Tuning a nanobody against a DUF4258 protein

The starting design is a 113-residue nanobody that sits across a largely helical face of a DUF4258 domain-containing protein from a Candidatus Aenigmatarchaeota archaeon. Every structure and outcome here is computed by a prediction model rather than measured.

Target sequence: MIIGTMIKKKLDEESFYQKLRNYTRDKIECTPHSFFRFSEEQRKRFNCDFARDILLNRKPILAGLQYNGNYALFYDFEDNKLLRIMIIFISGRIRVLTFYTIEKHQLPKL

Starting nanobody: EVQLVESGGGVVQPGGSLRLSCVASRIVGRLKYMAWYRQTPGNQRDWLATISSGGNTNYADSVKGRFTVSRDNAKNTVYLQMNSLRPEDTALYYCRDFIRLYWGQGTLVTVSS

Predicted starting complex, target first:
């Protein structure tokens, strides 16, 4: 069991969303690892620009602080899927650590 | 209610061109991460192209080099320029707002002699 990625506490989604909206698009960064679960073809759609637009323009349906200090964010998506985006705040920026789809039944029950 | 309106579909001969438009109709908000899809009967909608808020584009391999997505922020409109059309491009074409998860109603493109 990887305890660090378990959600330590649920956050207020509206308040957290307003915190994210204080950042400009250029302050949201990704790494080569951010999209590792997507195929090359999928990464044409699921890329850093998409992550930036989601983070800045949608309220998550669930926001959680993980034991490792990272934030797990969940958003409704098409076809009974969710978007899962894991981020950290670092040096005045948002870093997207991972981004992938999950099935709706995989939403953490808190 | 209808949030996105596609237009510009029609009948065209193989090798021809069409330009599709997608505009937000009612509640005025800036178009953000937008995509074009198409659908043939009995099949799922196929992703074709995306354009980000910043104007960056990506294309499915099946249309790369023939289709171009662009945006005009002053008109709050996204376009799909389709060149070198083939009979297999015949489909109902949709724009989608990936942020609000809206679909348009679609515009029909028929490529036939």

Numbering runs sequentially along each chain and follows no antibody scheme. In the binder's CDR1 loop, Tyr33 lies against target Asp49, Phe50 and Asp53 and hydrogen-bonds to target Asn47 and the Arg45 backbone. CDR2 adds hydrogen bonds to target Lys44, Asp49 and Asp53. In CDR3, Phe98 and Ile99 rest on target Phe50 and Ile54 respectively, while Arg96 forms a salt bridge with target Glu78.

Each variant is built from, and compared with, the best design so far: the incumbent.

Problem: How is Val28→Gly predicted to fare against the starting design?

Solution: Far worse. Binder Val28 has no steady target contact, yet the glycine variant cannot be placed reliably on the target. The contacts do not explain this.

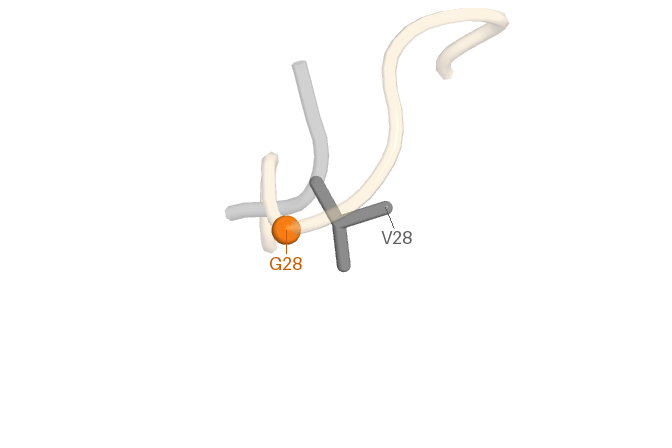
Val28→Gly laid onto the earlier pose, with the old side chain gray and the new orange; target residues, otherwise blue, are too distant to draw. Here and below, any dashes link polar atoms that lie close in one sampled model; the text goes by what most predictions agree on, which may be fewer bonds.

Problem: Does Gly54→Val + Phe98→Tyr + Arg100→Met do anything to predicted binding?

Solution: Yes, it weakens it greatly, leaving no dependable pose. Binder Phe98 lies against target Phe50, where an added hydroxyl may be costly to bury, but this variant cannot separate the substitutions.

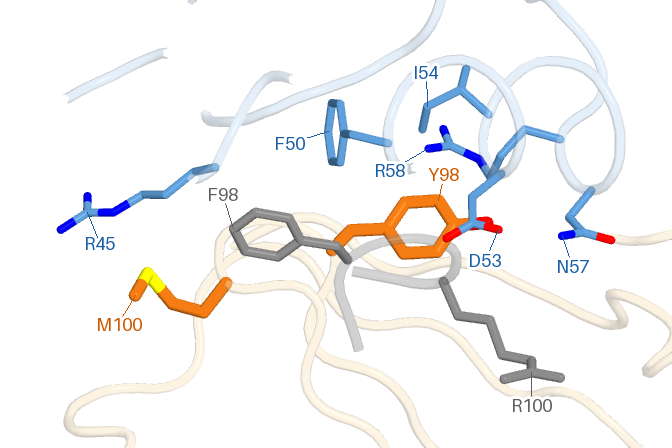
Phe98→Tyr and Arg100→Met near target Arg45, Phe50, Asn57 and Arg58.

Problem: Does Lys32→Arg + Asn56→Ser + Ile99→Leu hurt or help modelled binding?

Solution: It hurts badly, and the binder's placement becomes uncertain. Serine may be too short to keep Asn56's hydrogen bond to target Asp49, and leucine's different branching may fit poorly against target Ile54.

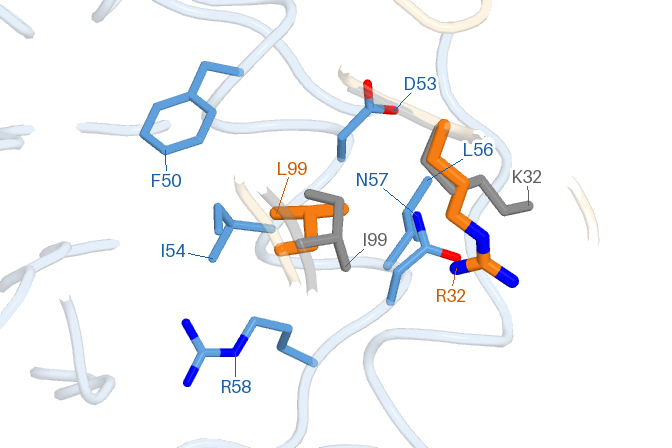
Ile99→Leu and Lys32→Arg laid onto the earlier pose, near target Ile54, Asn57 and Arg58.

Problem: Is predicted complex formation favoured or disfavoured by Gly54→Leu + Tyr59→Asp + Leu101→Val?

Solution: Strongly disfavoured. In the incumbent, Tyr59's backbone bonds to target Lys44 and Leu101 touches target Phe77. No convincing complex emerges, so the cause stays unresolved.

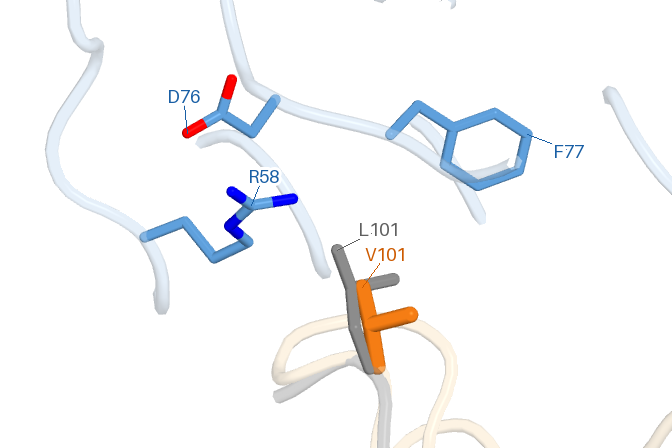
Leu101→Val laid onto the earlier pose, beside target Arg58, Asp76 and Phe77.

Problem: How is Lys32→Leu + Gly54→Val + Arg100→Met expected to compare with the incumbent?

Solution: It fares better, and all three substitutions carry forward. Binder Leu32 keeps lysine's contact with target Asn57, Val54 rests against target Arg25 where glycine only grazed it, and Met100 brushes target Asn57 and Arg58. Added packing and less positive charge near Arg58 may both help. Val54 and Met100 also appeared alongside Phe98→Tyr, which casts suspicion on that tyrosine.

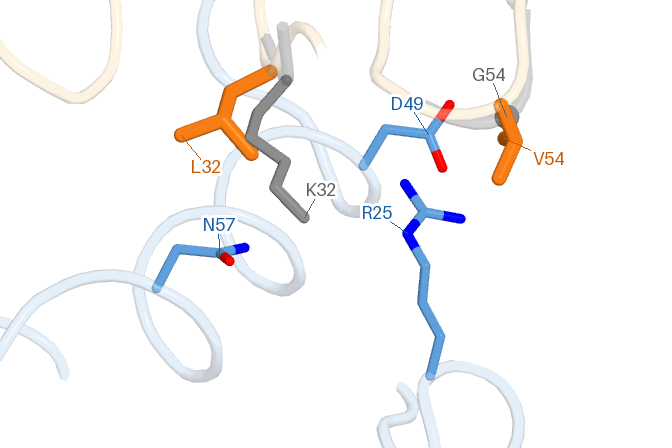
Lys32→Leu and Gly54→Val with target Arg25, Asp49 and Asn57.

Problem: Does Tyr33→Arg change computed binding at all?

Solution: Yes, it weakens it sharply, and no reliable pose remains. Arginine might seem suited to target Asp49 and Asp53, but it probably cannot reproduce tyrosine's combination of a ring against target Phe50 and well-placed hydrogen bonds.

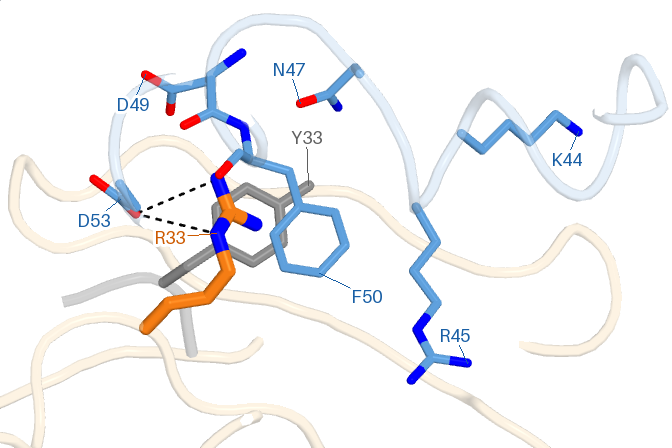
Tyr33→Arg among target Arg45, Asn47, Asp49, Phe50 and Asp53.

Problem: Is Thr50→Asp predicted to hurt or help binding?

Solution: It hurts greatly. Binder Thr50 nestles against target Arg45, and aspartate leaves the pose unsettled despite its complementary charge. Stripping water from the carboxylate may cost more than any pairing returns.

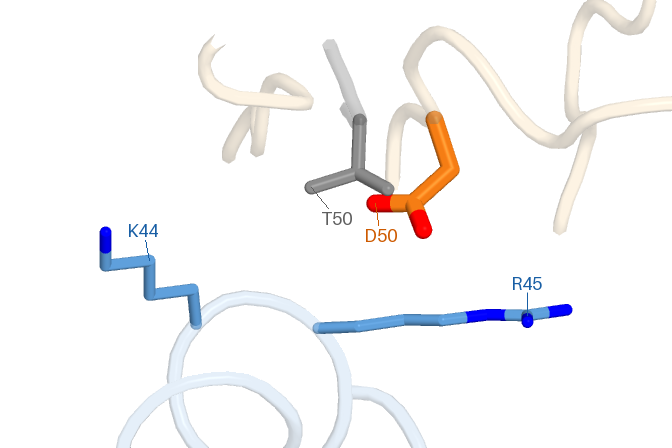
Thr50→Asp beside target Lys44 and Arg45.

Problem: Does Val28→Gly + Leu101→Gly favour or disfavour the modelled complex?

Solution: It favours it, and both glycines join the incumbent. Binder position 28 still has no steady contact, position 101 gives up target Phe77, and Tyr33 regains a contact with target Asp53 that the previous incumbent had lost. Val28→Gly alone was very harmful in the starting design, so its effect apparently depends on Gly101 or the substitutions adopted since.

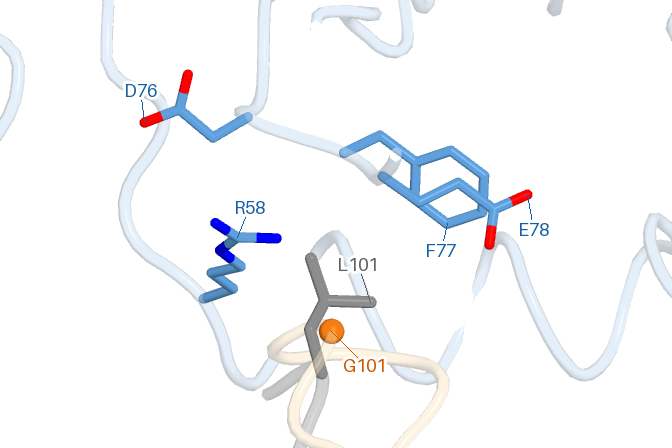
Leu101→Gly near target Arg58, Asp76, Phe77 and Glu78.

Problem: How does Gly29→Ala fare in the prediction?

Solution: Better, so it is kept. Neither residue makes steady contact with the target, leaving no direct explanation. Alanine may steady CDR1 by limiting backbone freedom next to the new Gly28.

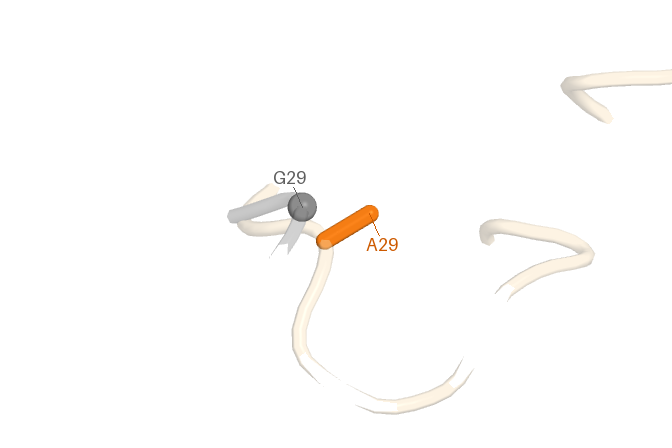
Gly29→Ala, with no target residue close enough to draw.

Problem: Does Tyr33→Gly + Ser53→Asn + Val54→Phe affect expected binding?

Solution: Yes, it weakens it severely, with no trustworthy pose. Glycine removes Tyr33's ring and hydroxyl, a plausible cause. However, binder Ser53's hydrogen bonds to target Arg25 and Asp53, and Val54's fit against that arginine, are also at stake.

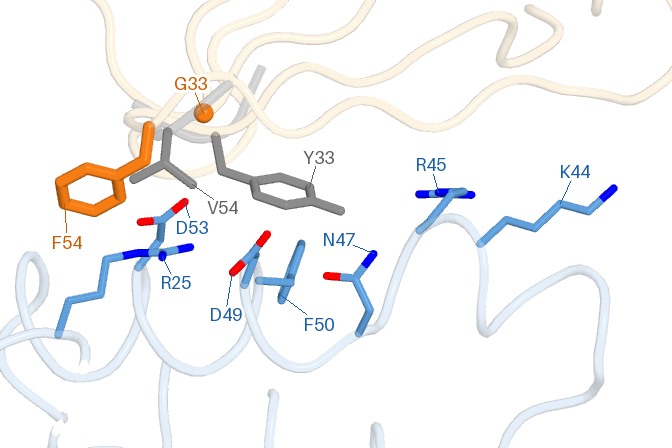
Tyr33→Gly and Val54→Phe with target Arg25, Asn47, Phe50 and Asp53.

Problem: Does Asn56→Asp + Tyr59→Ser + Arg96→Leu hurt or help predicted binding?

Solution: It hurts a great deal. Binder position 56 trades a hydrogen bond to target Asp49 for a like charge beside it. Position 59 loses its backbone bond to target Lys44, Thr50 loses its bond to that lysine's backbone, and the salt bridge to target Glu78 disappears. Any of these could contribute.

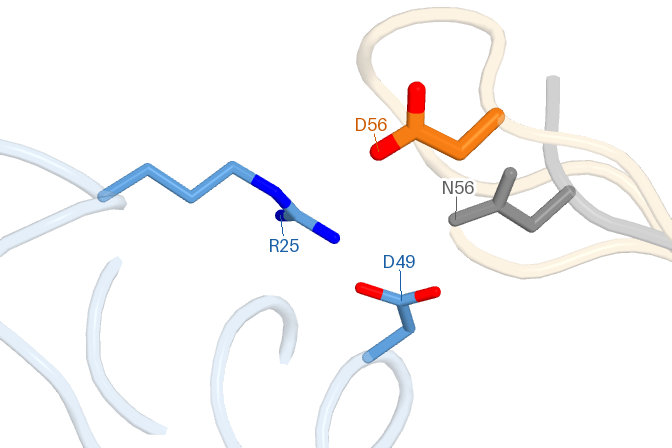
Asn56→Asp beside target Arg25 and Asp49.

Problem: Is computed complex formation favoured or disfavoured by Tyr33→Asp + Ser52→Asp + Val54→Ala?

Solution: Heavily disfavoured, with no clear docking position. Binder Tyr33 and Ser52 both touch target Asp49, so aspartates there probably meet repulsion. Losing the ring and trimming Val54 may compound it.

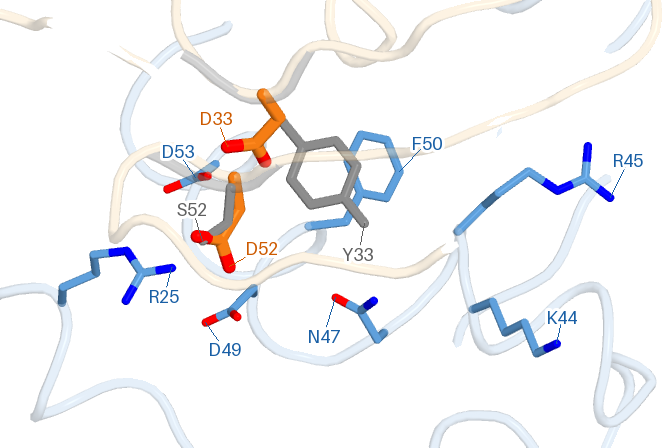
Tyr33→Asp and Ser52→Asp laid onto the earlier pose, near target Asp49, Phe50 and Asp53.

Problem: How is Asn56→Asp + Phe98→Val + Met100→Thr predicted to fare against the incumbent?

Solution: Far worse, and its pose is uncertain. In the incumbent, Phe98 fits among target Arg45, Phe46, Phe50 and Phe77, and Met100 lies along target Arg58. Shorter side chains probably leave gaps, while Asp56 would again face target Asp49.

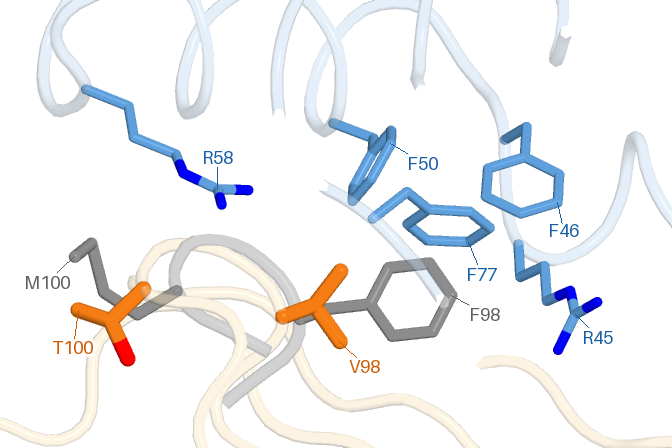
Phe98→Val and Met100→Thr with target Arg45, Phe46, Phe50, Arg58 and Phe77.

Problem: Does Ile99→Tyr do anything to modelled binding?

Solution: Yes, it weakens it greatly. Tyrosine still touches target Phe50, Ile54 and Arg58, but loses isoleucine's contact with target Asp53 and its backbone hydrogen bond to Arg58. Binder Thr50 and Tyr59 also lose their bonds to target Lys44, suggesting that the bulky ring shifts the whole binder.

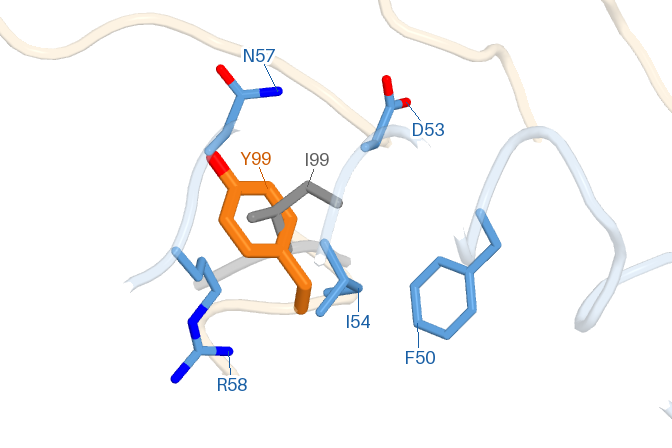
Ile99→Tyr against target Phe50, Asp53, Ile54 and Arg58.

Problem: Is Ser53→Asn + Asn58→Asp expected to hurt or help binding?

Solution: It hurts severely, leaving no settled complex. Binder Ser53 bonds to target Arg25 and Asp53, where asparagine may be too large. Binder Asn58 bonds to the target Lys44 backbone, probably as a donor, a role aspartate cannot fill.

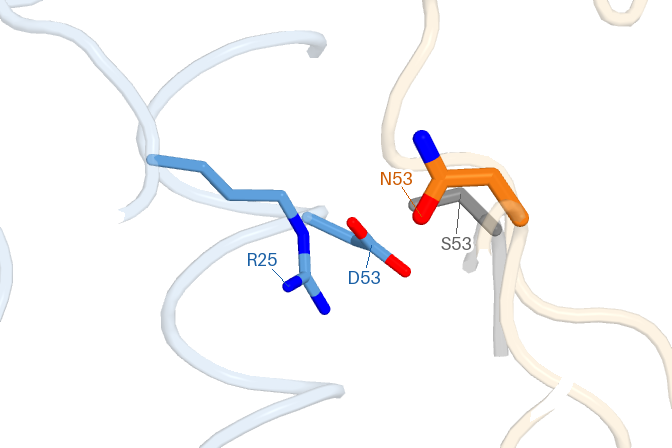
Ser53→Asn laid onto the earlier pose, beside target Arg25 and Asp53.

Problem: Is the predicted complex favoured or disfavoured by Ile99→Val + Met100→Arg?

Solution: Disfavoured, though less drastically. Binder Val99 keeps isoleucine's partners and backbone bond, whereas Arg100 loses methionine's contact with target Arg58. Repulsion between the arginines is plausible, but valine's smaller surface may matter too.

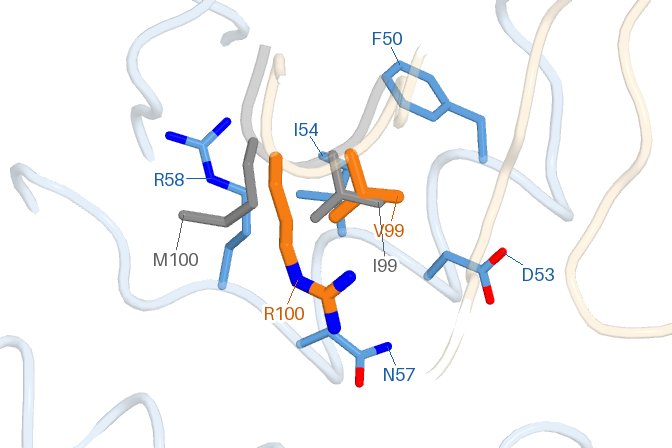
Ile99→Val and Met100→Arg near target Phe50, Ile54 and Arg58.

Problem: How does Ser53→Glu compare with the incumbent in the model?

Solution: It fares far worse. Glutamate gains a salt bridge with target Arg25, but gives up the hydrogen bonds to target Asp53 and puts a negative charge beside it. That cost appears to outweigh the new pairing.

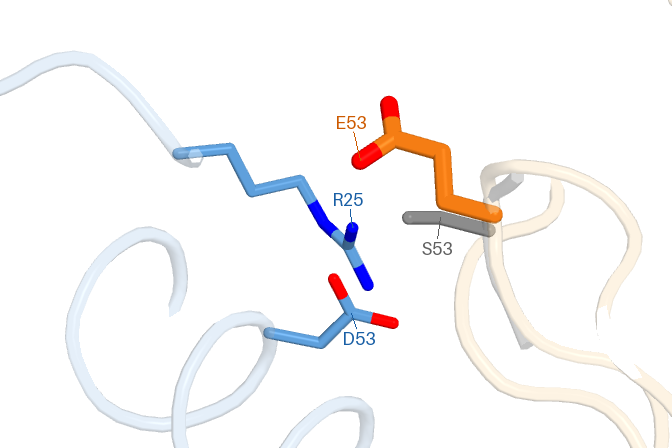
Ser53→Glu with target Arg25 and Asp53.

Problem: Does Arg96→Gln + Phe98→Val alter predicted binding?

Solution: Yes, it weakens it. The salt bridge to target Glu78 becomes a hydrogen bond, and Val98 keeps only target Phe50 among the ring's former partners. Binder Thr50 and Tyr59 lose their bonds to target Lys44 as well. Either substitution could be responsible.

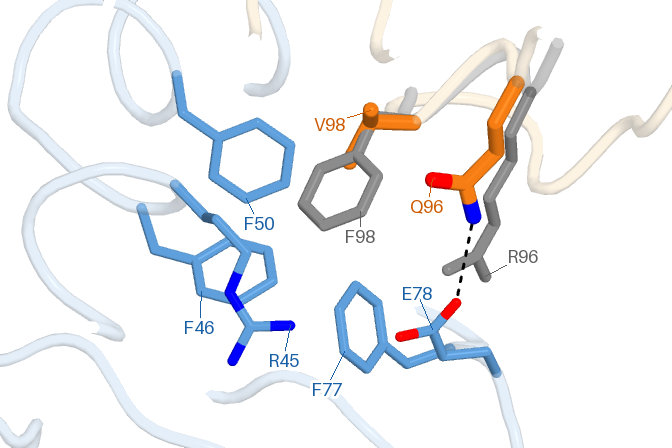
Phe98→Val and Arg96→Gln with target Phe46, Phe50, Phe77 and Glu78.

Problem: Does Thr50→Arg + Phe98→Tyr + Ile99→Phe hurt or help computed binding?

Solution: It hurts badly. Binder Arg50 keeps the bond to the target Lys44 backbone, but Tyr98 leaves the target's phenylalanines and holds only Arg45. Binder Phe99 loses the backbone bond to target Arg58, and Tyr33 sheds several contacts. The larger side chains may together crowd the interface out of alignment.

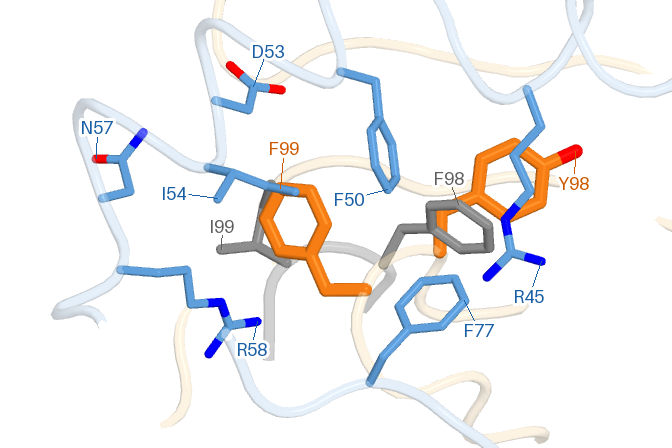
Ile99→Phe and Phe98→Tyr among target Arg45, Phe50, Ile54, Arg58 and Phe77.

The best design overall carries Val28→Gly + Gly29→Ala + Lys32→Leu + Gly54→Val + Arg100→Met + Leu101→Gly. It is predicted to fare far better than the start, and its interface is modelled with confidence.

Final nanobody: EVQLVESGGGVVQPGGSLRLSCVASRIGARLLYMAWYRQTPGNQRDWLATISSVGNTNYADSVKGRFTVSRDNAKNTVYLQMNSLRPEDTALYYCRDFIMGYWGQGTLVTVSS

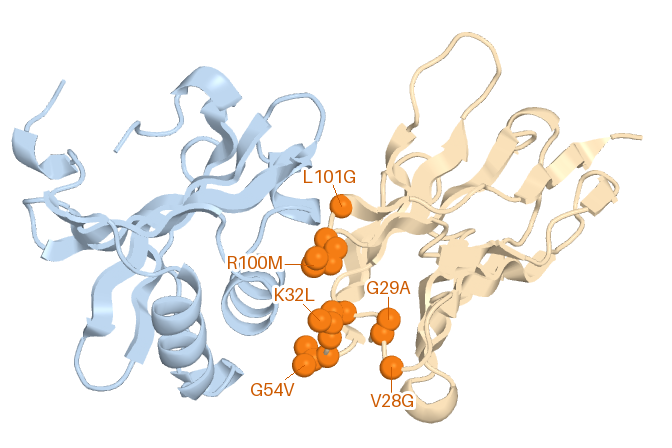
The final complex, with the target pale blue, the binder pale orange and side chains that differ from the start as orange spheres.

What does this target want from a binder? The predictions favour a closely fitted centre. Binder Tyr33 supplies both a ring and hydrogen bonds, Phe98 sits among target Phe46, Phe50 and Phe77, and a compact, branched Ile99 meets target Ile54 while its backbone bonds to target Arg58. Single substitutions support the choices at 33 and 99, whereas the case for Phe98 rests on combined ones.

Around that centre, they favour small, neutral, polar side chains: binder Thr50 and Asn58 for the target Lys44 backbone, Ser53 for target Arg25 and Asp53, and Asn56 for target Asp49. The best design also retains salt bridges from Asp61 and Arg96 to target Lys44 and Glu78. Nonpolar residues at binder positions 32, 54 and 100 help as a group, and alanine is preferred to glycine at 29 despite making no steady contact.

The predictions argue against removing the ring at binder position 33, putting an aromatic at 99, or adding acids to CDR2, especially near target Asp49 and Asp53. A nearby opposite charge is not enough reason to replace a neutral side chain that already fits.